Client: The target is a mycothiol-dependent enzyme of the maleylpyruvate isomerase family, from Actinomycetes.

Its sequence: MHDANSLGTTSRWLQESPRLPLEAVAADPDAPVWTGTGLQPARWWVRRLLHESVVHRVDAALALGVDHPIEPALAADGIAEWLGLLAARPDTAVPREGATMHLHATDEGLGAAGEWMIRGGASGIGWEQGHGTSDVAVRGAAADLFLALMRRIPGDDDRLVVAGEREHWTTWLANTAF

The starting 74-residue minibinder: MSEKLKELLAENLEELMKDLKELLGDNVEFRMDEDGVIHVTLKNEDDEAVFRFKSIYEFAYFILNVMRDIIEGR

The predicted pose of the binder on its target:
């Protein structure tokens, strides 16, 4: 239940919002805007807004006691977007340098868009679509993988299958909080 | 930017609006005027505030923050 400060909190949000970048999306989706970690085309905010809306619909569904499945291709794009956000952070130290992780969305029809290879580096992570040998592999529906990355389900949820060096997965989730 | 992403955002926002209405009842109202401006009215026991958005993106950002406040119990 909202208390008396919810309207004040929303008002404070408007004063602190990235109003200028969002106005730029409407006017010129290619205009460079600040994102907190660098400059990106203004359309970058559309993708951010989309995936925030997807996650918050799950939150609303849980609060209302209803089911809201996420389309596999949408969830897979959410995973790719999240990896891009992490890769843009210079202080992301997991997986450890040289360690590799494979995420595999098992949904039919995703192809390469449903697989991600992630590698720890000296100054952050790299990632690409694809598969290969990895120190740890995590398999599940794209929606379940996405929600685990968003901390809406636990990393040891029975819907996920973890093979290999599980501690890389658990350490990742512990150290990539938003 | 892909028209697909804009369409998906709009679809998700329509559902979020319904979710907010179910969660907040009469304490939230949505209205689009003839110029396409979206009006959001938020109420509590003591206050009422009206917010106006011409941009679906500014509206989205606002709605997402309202939802976050509700979920966090604020």
């Amino acid at each position: 239940m909202h208390d008396a400060n919810s309207l004040g909190t929303t008002s404070r949000w408007l004063q602190e919002s990235p109003r200028l970048p969002l106005e730029a999306v409407a006017a010129d989706p290619d205009a460079p805007v600040w994102t907190g970690t660098g400059l990106q085309p203004a359309r970058w905010w559309v993708r951010r807004l989309l995936h925030e809306s997807v996650v918050h619909r799950v939150d609303a569904a849980l609060a209302l006691g209803v089911d809201h499945p996420i389309e596999p291709a949408l969830a897979a794009d959410g995973i790719a977007e999240w990896l891009g956000l992490l890769a843009a952070r210079p202080d992301t130290a997991v997986p450890r340098e040289g360690a590799t992780m494979h995420l595999h969305a098992t949904d039919e029809g995703l192809g390469a868009a449903g697989e991600w290879m992630i590698r720890g580096g000296a100054s952050g992570i790299g990632w690409e679509q694809g598969h290969g040998t990895s120190d740890v592999a995590v398999r599940g529906a794209a929606a379940d993988l996405f929600l685990a990355l968003m901390r809406r389900i636990p990393g040891d949820d029975d819907r996920l299958v973890v093979a290999g060096e599980r501690e890389h997965w658990t350490t990742w989730l512990a150290n990539t909080a938003f | 930017m892909s028209e697909k992403l804009k369409e998906l955002l709009a679809e998700n926002l329509e559902e979020l609006m319904k979710d907010l209405k179910e969660l907040l009842g009469d304490n939230v109202e949505f209205r689009m005027d003839e110029d396409g401006v979206i009006h959001v009215t938020l109420k509590n026991e003591d206050d009422e505030a009206v917010f106006r958005f011409k941009s679906i993106y500014e509206f989205a950002y606002f709605i997402l923050n309202v939802m976050r406040d509700i979920i966090e119990g604020r």

What is the site like?

Consultant: It is mostly helical, mixing hydrophobic side chains with polar and charged ones. All structures and effects on binding here are computed, not measured, and may be mistaken.

Client: How does E14A/D69E fare?

Consultant: Binder E14 has no steady contact, and D69 grazes target T9. The design is superior by the score and becomes the parent sequence. E69 packs against and hydrogen-bonds to target W13, while A14 stays uninvolved. Glutamate's extra reach may help, though neither substitution is tested alone.

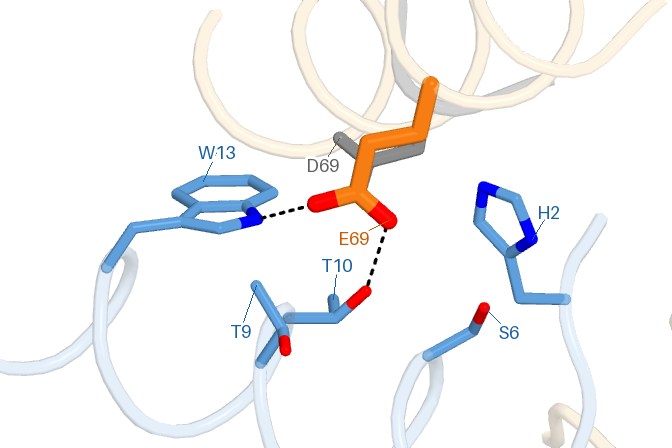
D69E near target T9, T10 and W13, with the old side chain gray, the new one orange and target residues blue. Throughout, dashed lines are the polar contacts of just the one model drawn; only those that persist from model to model count as bonds in the text.

Client: And L8F/L16I/E22R, along the binder's first helix?

Consultant: L8 rests on target L50, L16 on target S53, H56 and R57, and E22 on target L64. The calculation strongly disfavors this design. No reliable pose emerges, so contacts cannot show which substitution is responsible.

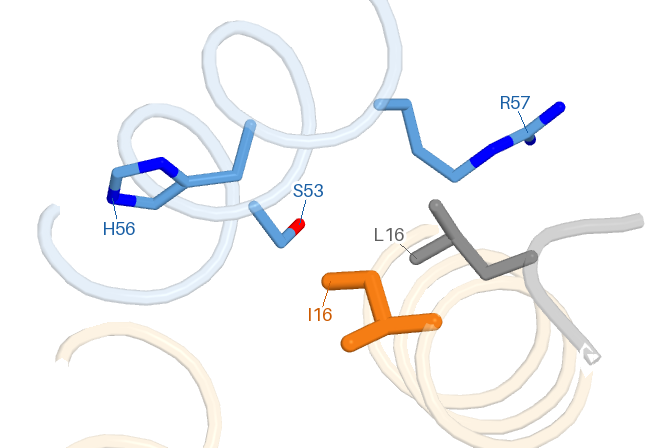
L16I beside target S53, H56 and R57.

Client: What about L5M/N12Q/N65Q?

Consultant: Binder L5 touches target L50, N12 hydrogen-bonds to target S53 and R57, and N65 meets target W13. Favored by the calculation, this becomes the parent sequence. M5 reaches target R47 as well as L50, Q12 lies against target S53 and V54, and Q65 makes only glancing contacts. Binder E15 gains a salt bridge to target R57, though E69 loses its hydrogen bond. Longer side chains on the first helix may fit better.

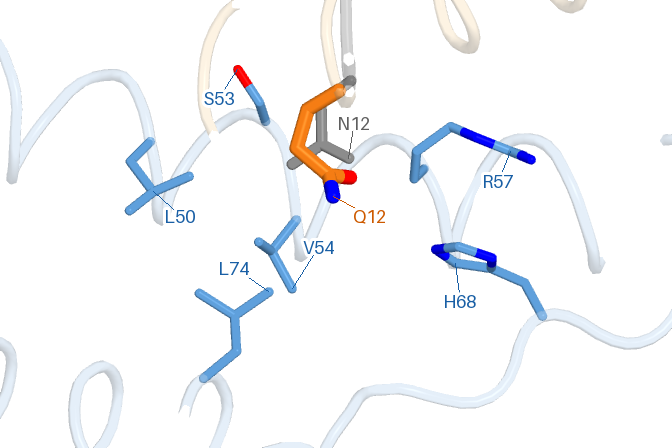
N12Q among target L50, S53, V54 and R57.

Client: What does L13I/I70V/G73S do?

Consultant: Binder L13 brushes target S53, and the other two lack steady contacts. The score is essentially unchanged, so the parent sequence stays. None of the new residues engages the target, which probably explains the tie.

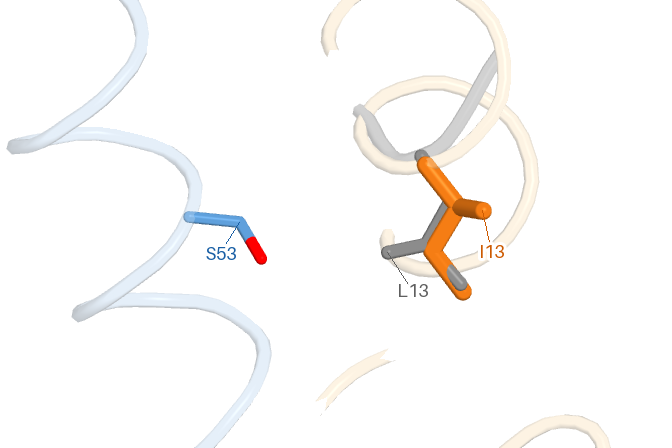
L13I near target S53.

Client: And L8Q/L64N?

Consultant: Binder L8 touches target L50, while L64, on the binder's second helix, sits against target L49, E52, S53 and H56. The design scores level with the parent sequence and is not kept. Q8 still meets target L50, and N64 gives up target L49 but hydrogen-bonds to S53. Polar gains may offset lost packing.

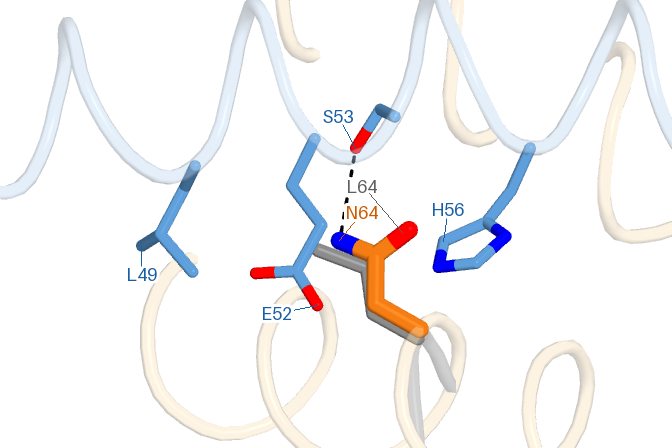
L64N facing target L49, E52, S53 and H56.

Client: How about L8V/E15L/L64M?

Consultant: Besides those same two leucines, this replaces binder E15, the salt-bridge partner of target R57. It is inferior by the score. V8 retains target L50, L15 touches target R57 without pairing charges, and M64 loses target L49. The missing bridge is a doubtful explanation alone, since the previous design also loses it and holds level.

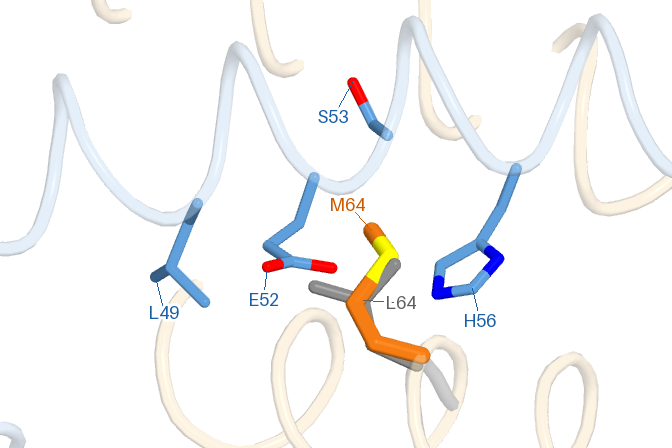
L64M beside target L49, E52, S53 and H56.

Client: What happens with L23F/N44D/F62Y?

Consultant: Binder L23 contacts target L64, N44 hydrogen-bonds to target S6, and F62 leans on target W13. This combination is disfavored by the calculation. F23 adds target A60 and A63, but D44 and Y62 hold no steady contact, and binder Y61 also leaves target W13. Those losses plausibly outweigh the added packing.

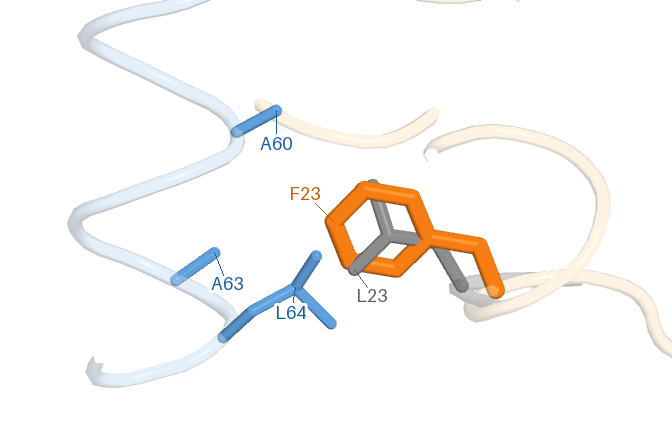
L23F near target A60, A63 and L64.

Client: And L16F/L64R/R68K?

Consultant: Binder L16 and L64 both touch target S53 and H56, while R68 pairs with target E16, close to target R12. The design is far inferior by the score, and the binder shifts. F16 meets target H56, R57 and A60, and K68 disengages. R64 bridges to target E52 but approaches the target's positive R48, so bulk and repulsion may both contribute.

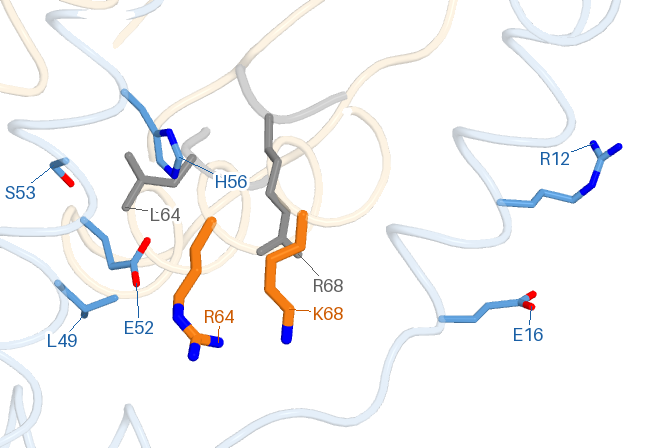
L64R/R68K with target R12, E16, E52 and H56.

Client: What of L13I/K43R?

Consultant: Binder L13 only skims target S53, and K43, on a strand, has no steady partner. The calculation shows no real preference, and the parent sequence stands. Neither replacement makes steady contact, so these conservative changes likely matter little.

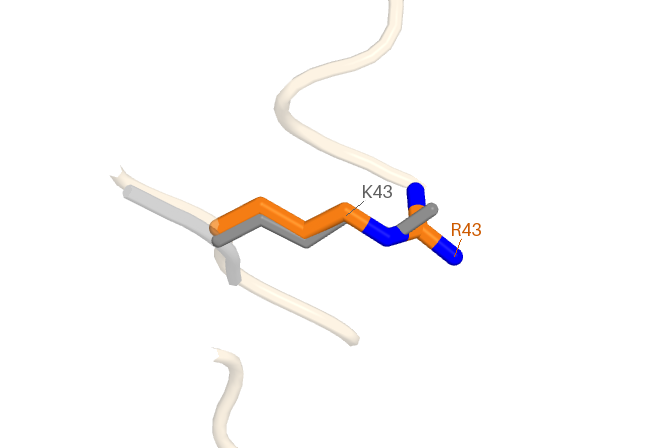
K43R, with no target residue close enough to draw.

Client: And E15A/K43L/E72D?

Consultant: Binder E15 and E72 form salt bridges with target R57 and R12 respectively, while K43 is free of the target. Again the score is about the same, and nothing is carried forward. A15 still touches target R57, whereas L43 and D72 lack steady contacts. Both bridges seem dispensable, perhaps because water competes for exposed charges.

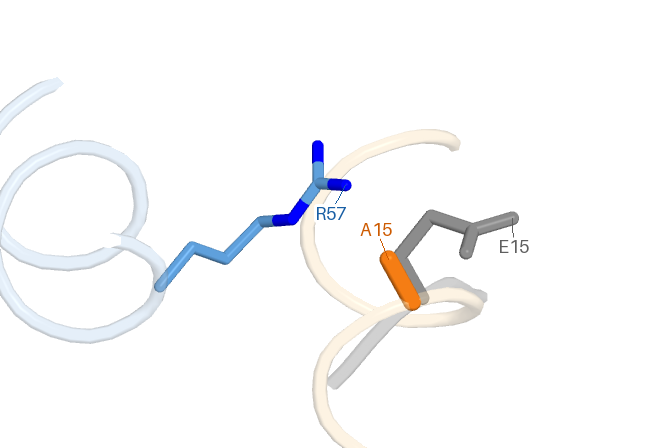
E15A beside target R57.

Client: How does L23Y/R68E compare?

Consultant: Binder L23 lies against target L64, and R68 pairs with target E16. The result is heavily disfavored by the calculation. In a shifted pose, Y23 only grazes target L64 and E68 only grazes target H56. The charge reversal, the larger polar ring, or both could be responsible.

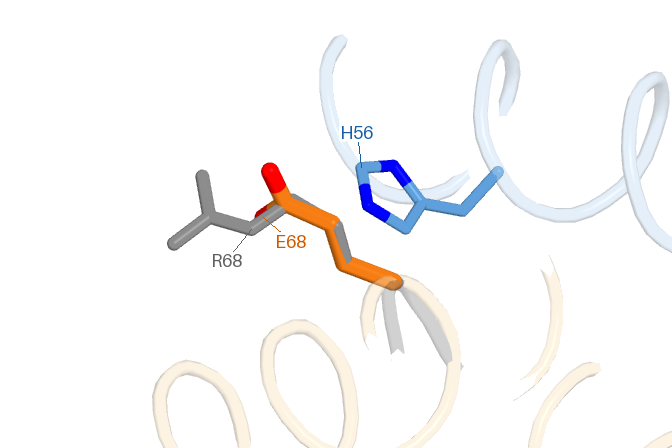
R68E near target H56, with the old binder laid onto the new pose.

Client: What about L9K/E15R/E22N?

Consultant: Binder L9 nestles against target L49 and L50, E15 pairs with target R57, and E22 touches target L64. By the score this is far inferior, with no dependable pose. Lysine among leucines and arginine beside arginine are plausible liabilities, but there are no contacts to confirm that.

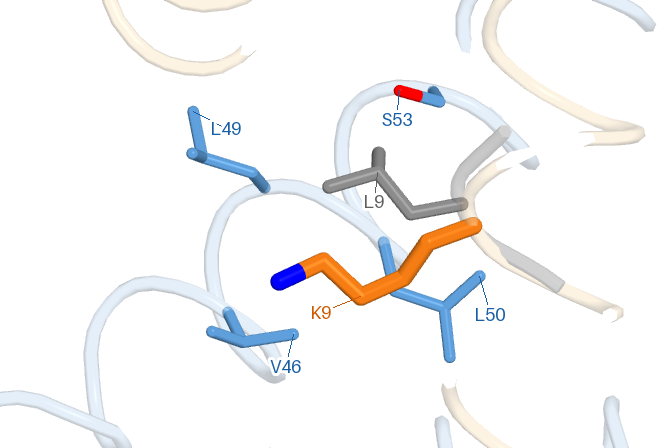
L9K laid onto the earlier design's pose, near target V46, L49, L50 and S53.

Client: And L13I/E58P/L64N?

Consultant: Binder L13 brushes target S53, and L64 contacts target L49, E52, S53 and H56. Binder E58 touches target L22 and bridges to R19, but lies near the target's negative E23. The design is superior by the score and becomes the parent sequence. I13 remains marginal, P58 keeps target L22, and N64 hydrogen-bonds to target S53 and H56. Proline removes a possible repulsion and can suit a helix's start. L13I and L64N each appear in earlier ties, which hints at E58P or the combination without isolating either.

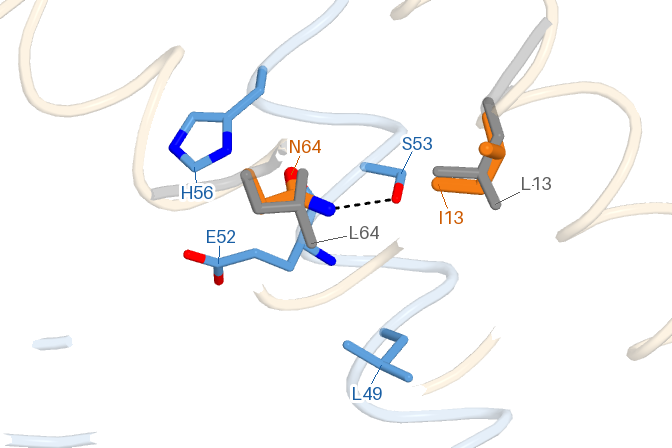
L64N/L13I with target L49, E52, S53 and H56.

Client: What does E22Q/N64R do?

Consultant: Binder E22 touches target L64, and N64 holds those two hydrogen bonds. The calculation disfavors this by a wide margin. Q22 keeps its contact, while R64 trades the hydrogen bonds for a salt bridge to target E52. Both designs with arginine here fare badly, suggesting it is too large, though each carries other substitutions.

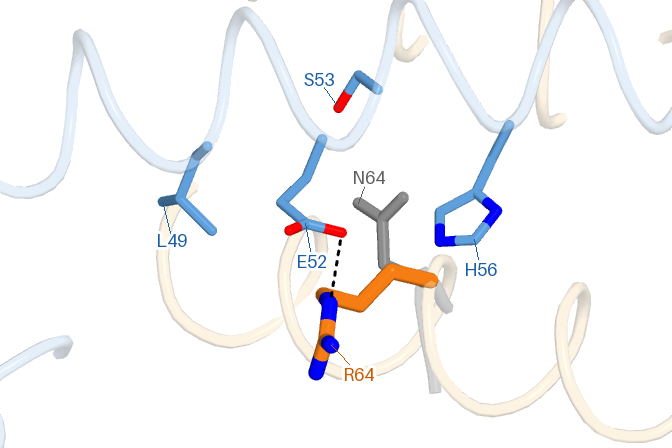
N64R facing target L49, E52, S53 and H56.

Client: And I13H/S55L/A60Y?

Consultant: Binder I13 and S55 lightly touch target S53 and A26 respectively, and binder A60 sits against target L49. This design is much inferior by the score. H13 and L55 have no steady contacts, while Y60 meets target L49 and hydrogen-bonds to S53. The binder shifts and its third strand loses contacts with target L7 and T10, possibly because tyrosine needs more room than alanine.

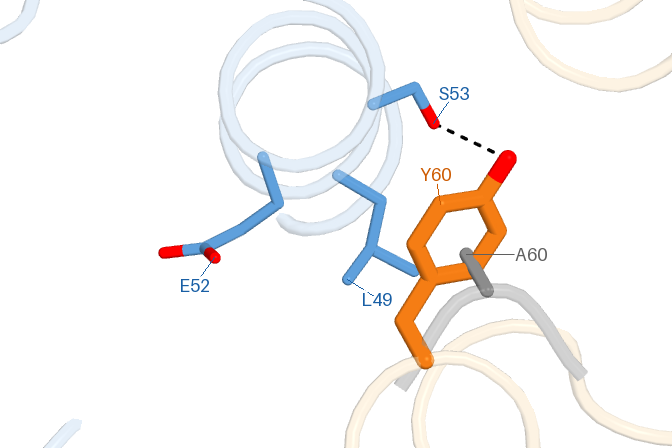
A60Y near target L49, E52 and S53, with the old binder laid onto the new pose.

Client: Which design is best overall?

Consultant: The one carrying L5M/N12Q/L13I/E14A/E58P/L64N/N65Q/D69E. It is far superior to the start by the score, with a confidently predicted interface.

Its sequence: MSEKMKELLAEQIAELMKDLKELLGDNVEFRMDEDGVIHVTLKNEDDEAVFRFKSIYPFAYFINQVMREIIEGR

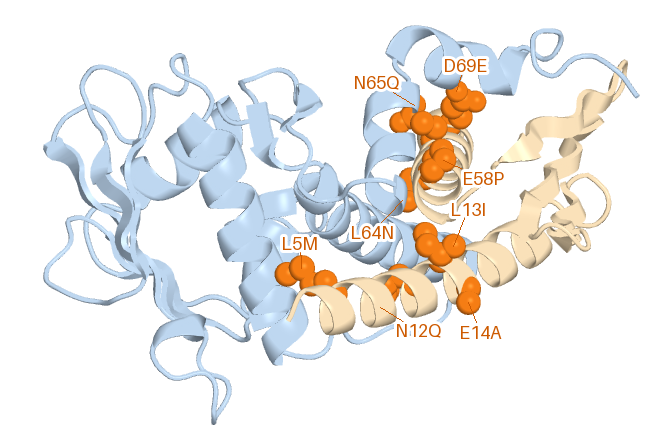
The whole final complex, with the target pale blue, the binder pale orange and side chains that differ from the start as orange spheres.

Client: What does this target want from a binder?

Consultant: The predictions favor hydrophobic packing from two helices. On the first, binder M5, L8 and L9 cover target R47, L50 and L49, L16 meets target H56, and L23 meets target L64. On the second, aromatic Y57, Y61 and F62 cover the patch around target W13, L22 and L49, with P58 alongside. Neutral amides appear to suit the polar stretch, where binder Q12 hydrogen-bonds to target R57 and N64 to target S53 and H56. The salt bridges from binder positions 15 and 72 look optional.

Since the substitutions come in groups, the cautions are inferences. The predictions argue against arginine at binder position 64, bulk at 60, charge at 9, an acid at 68, and replacing the leucines at 16 and 23 with aromatic rings.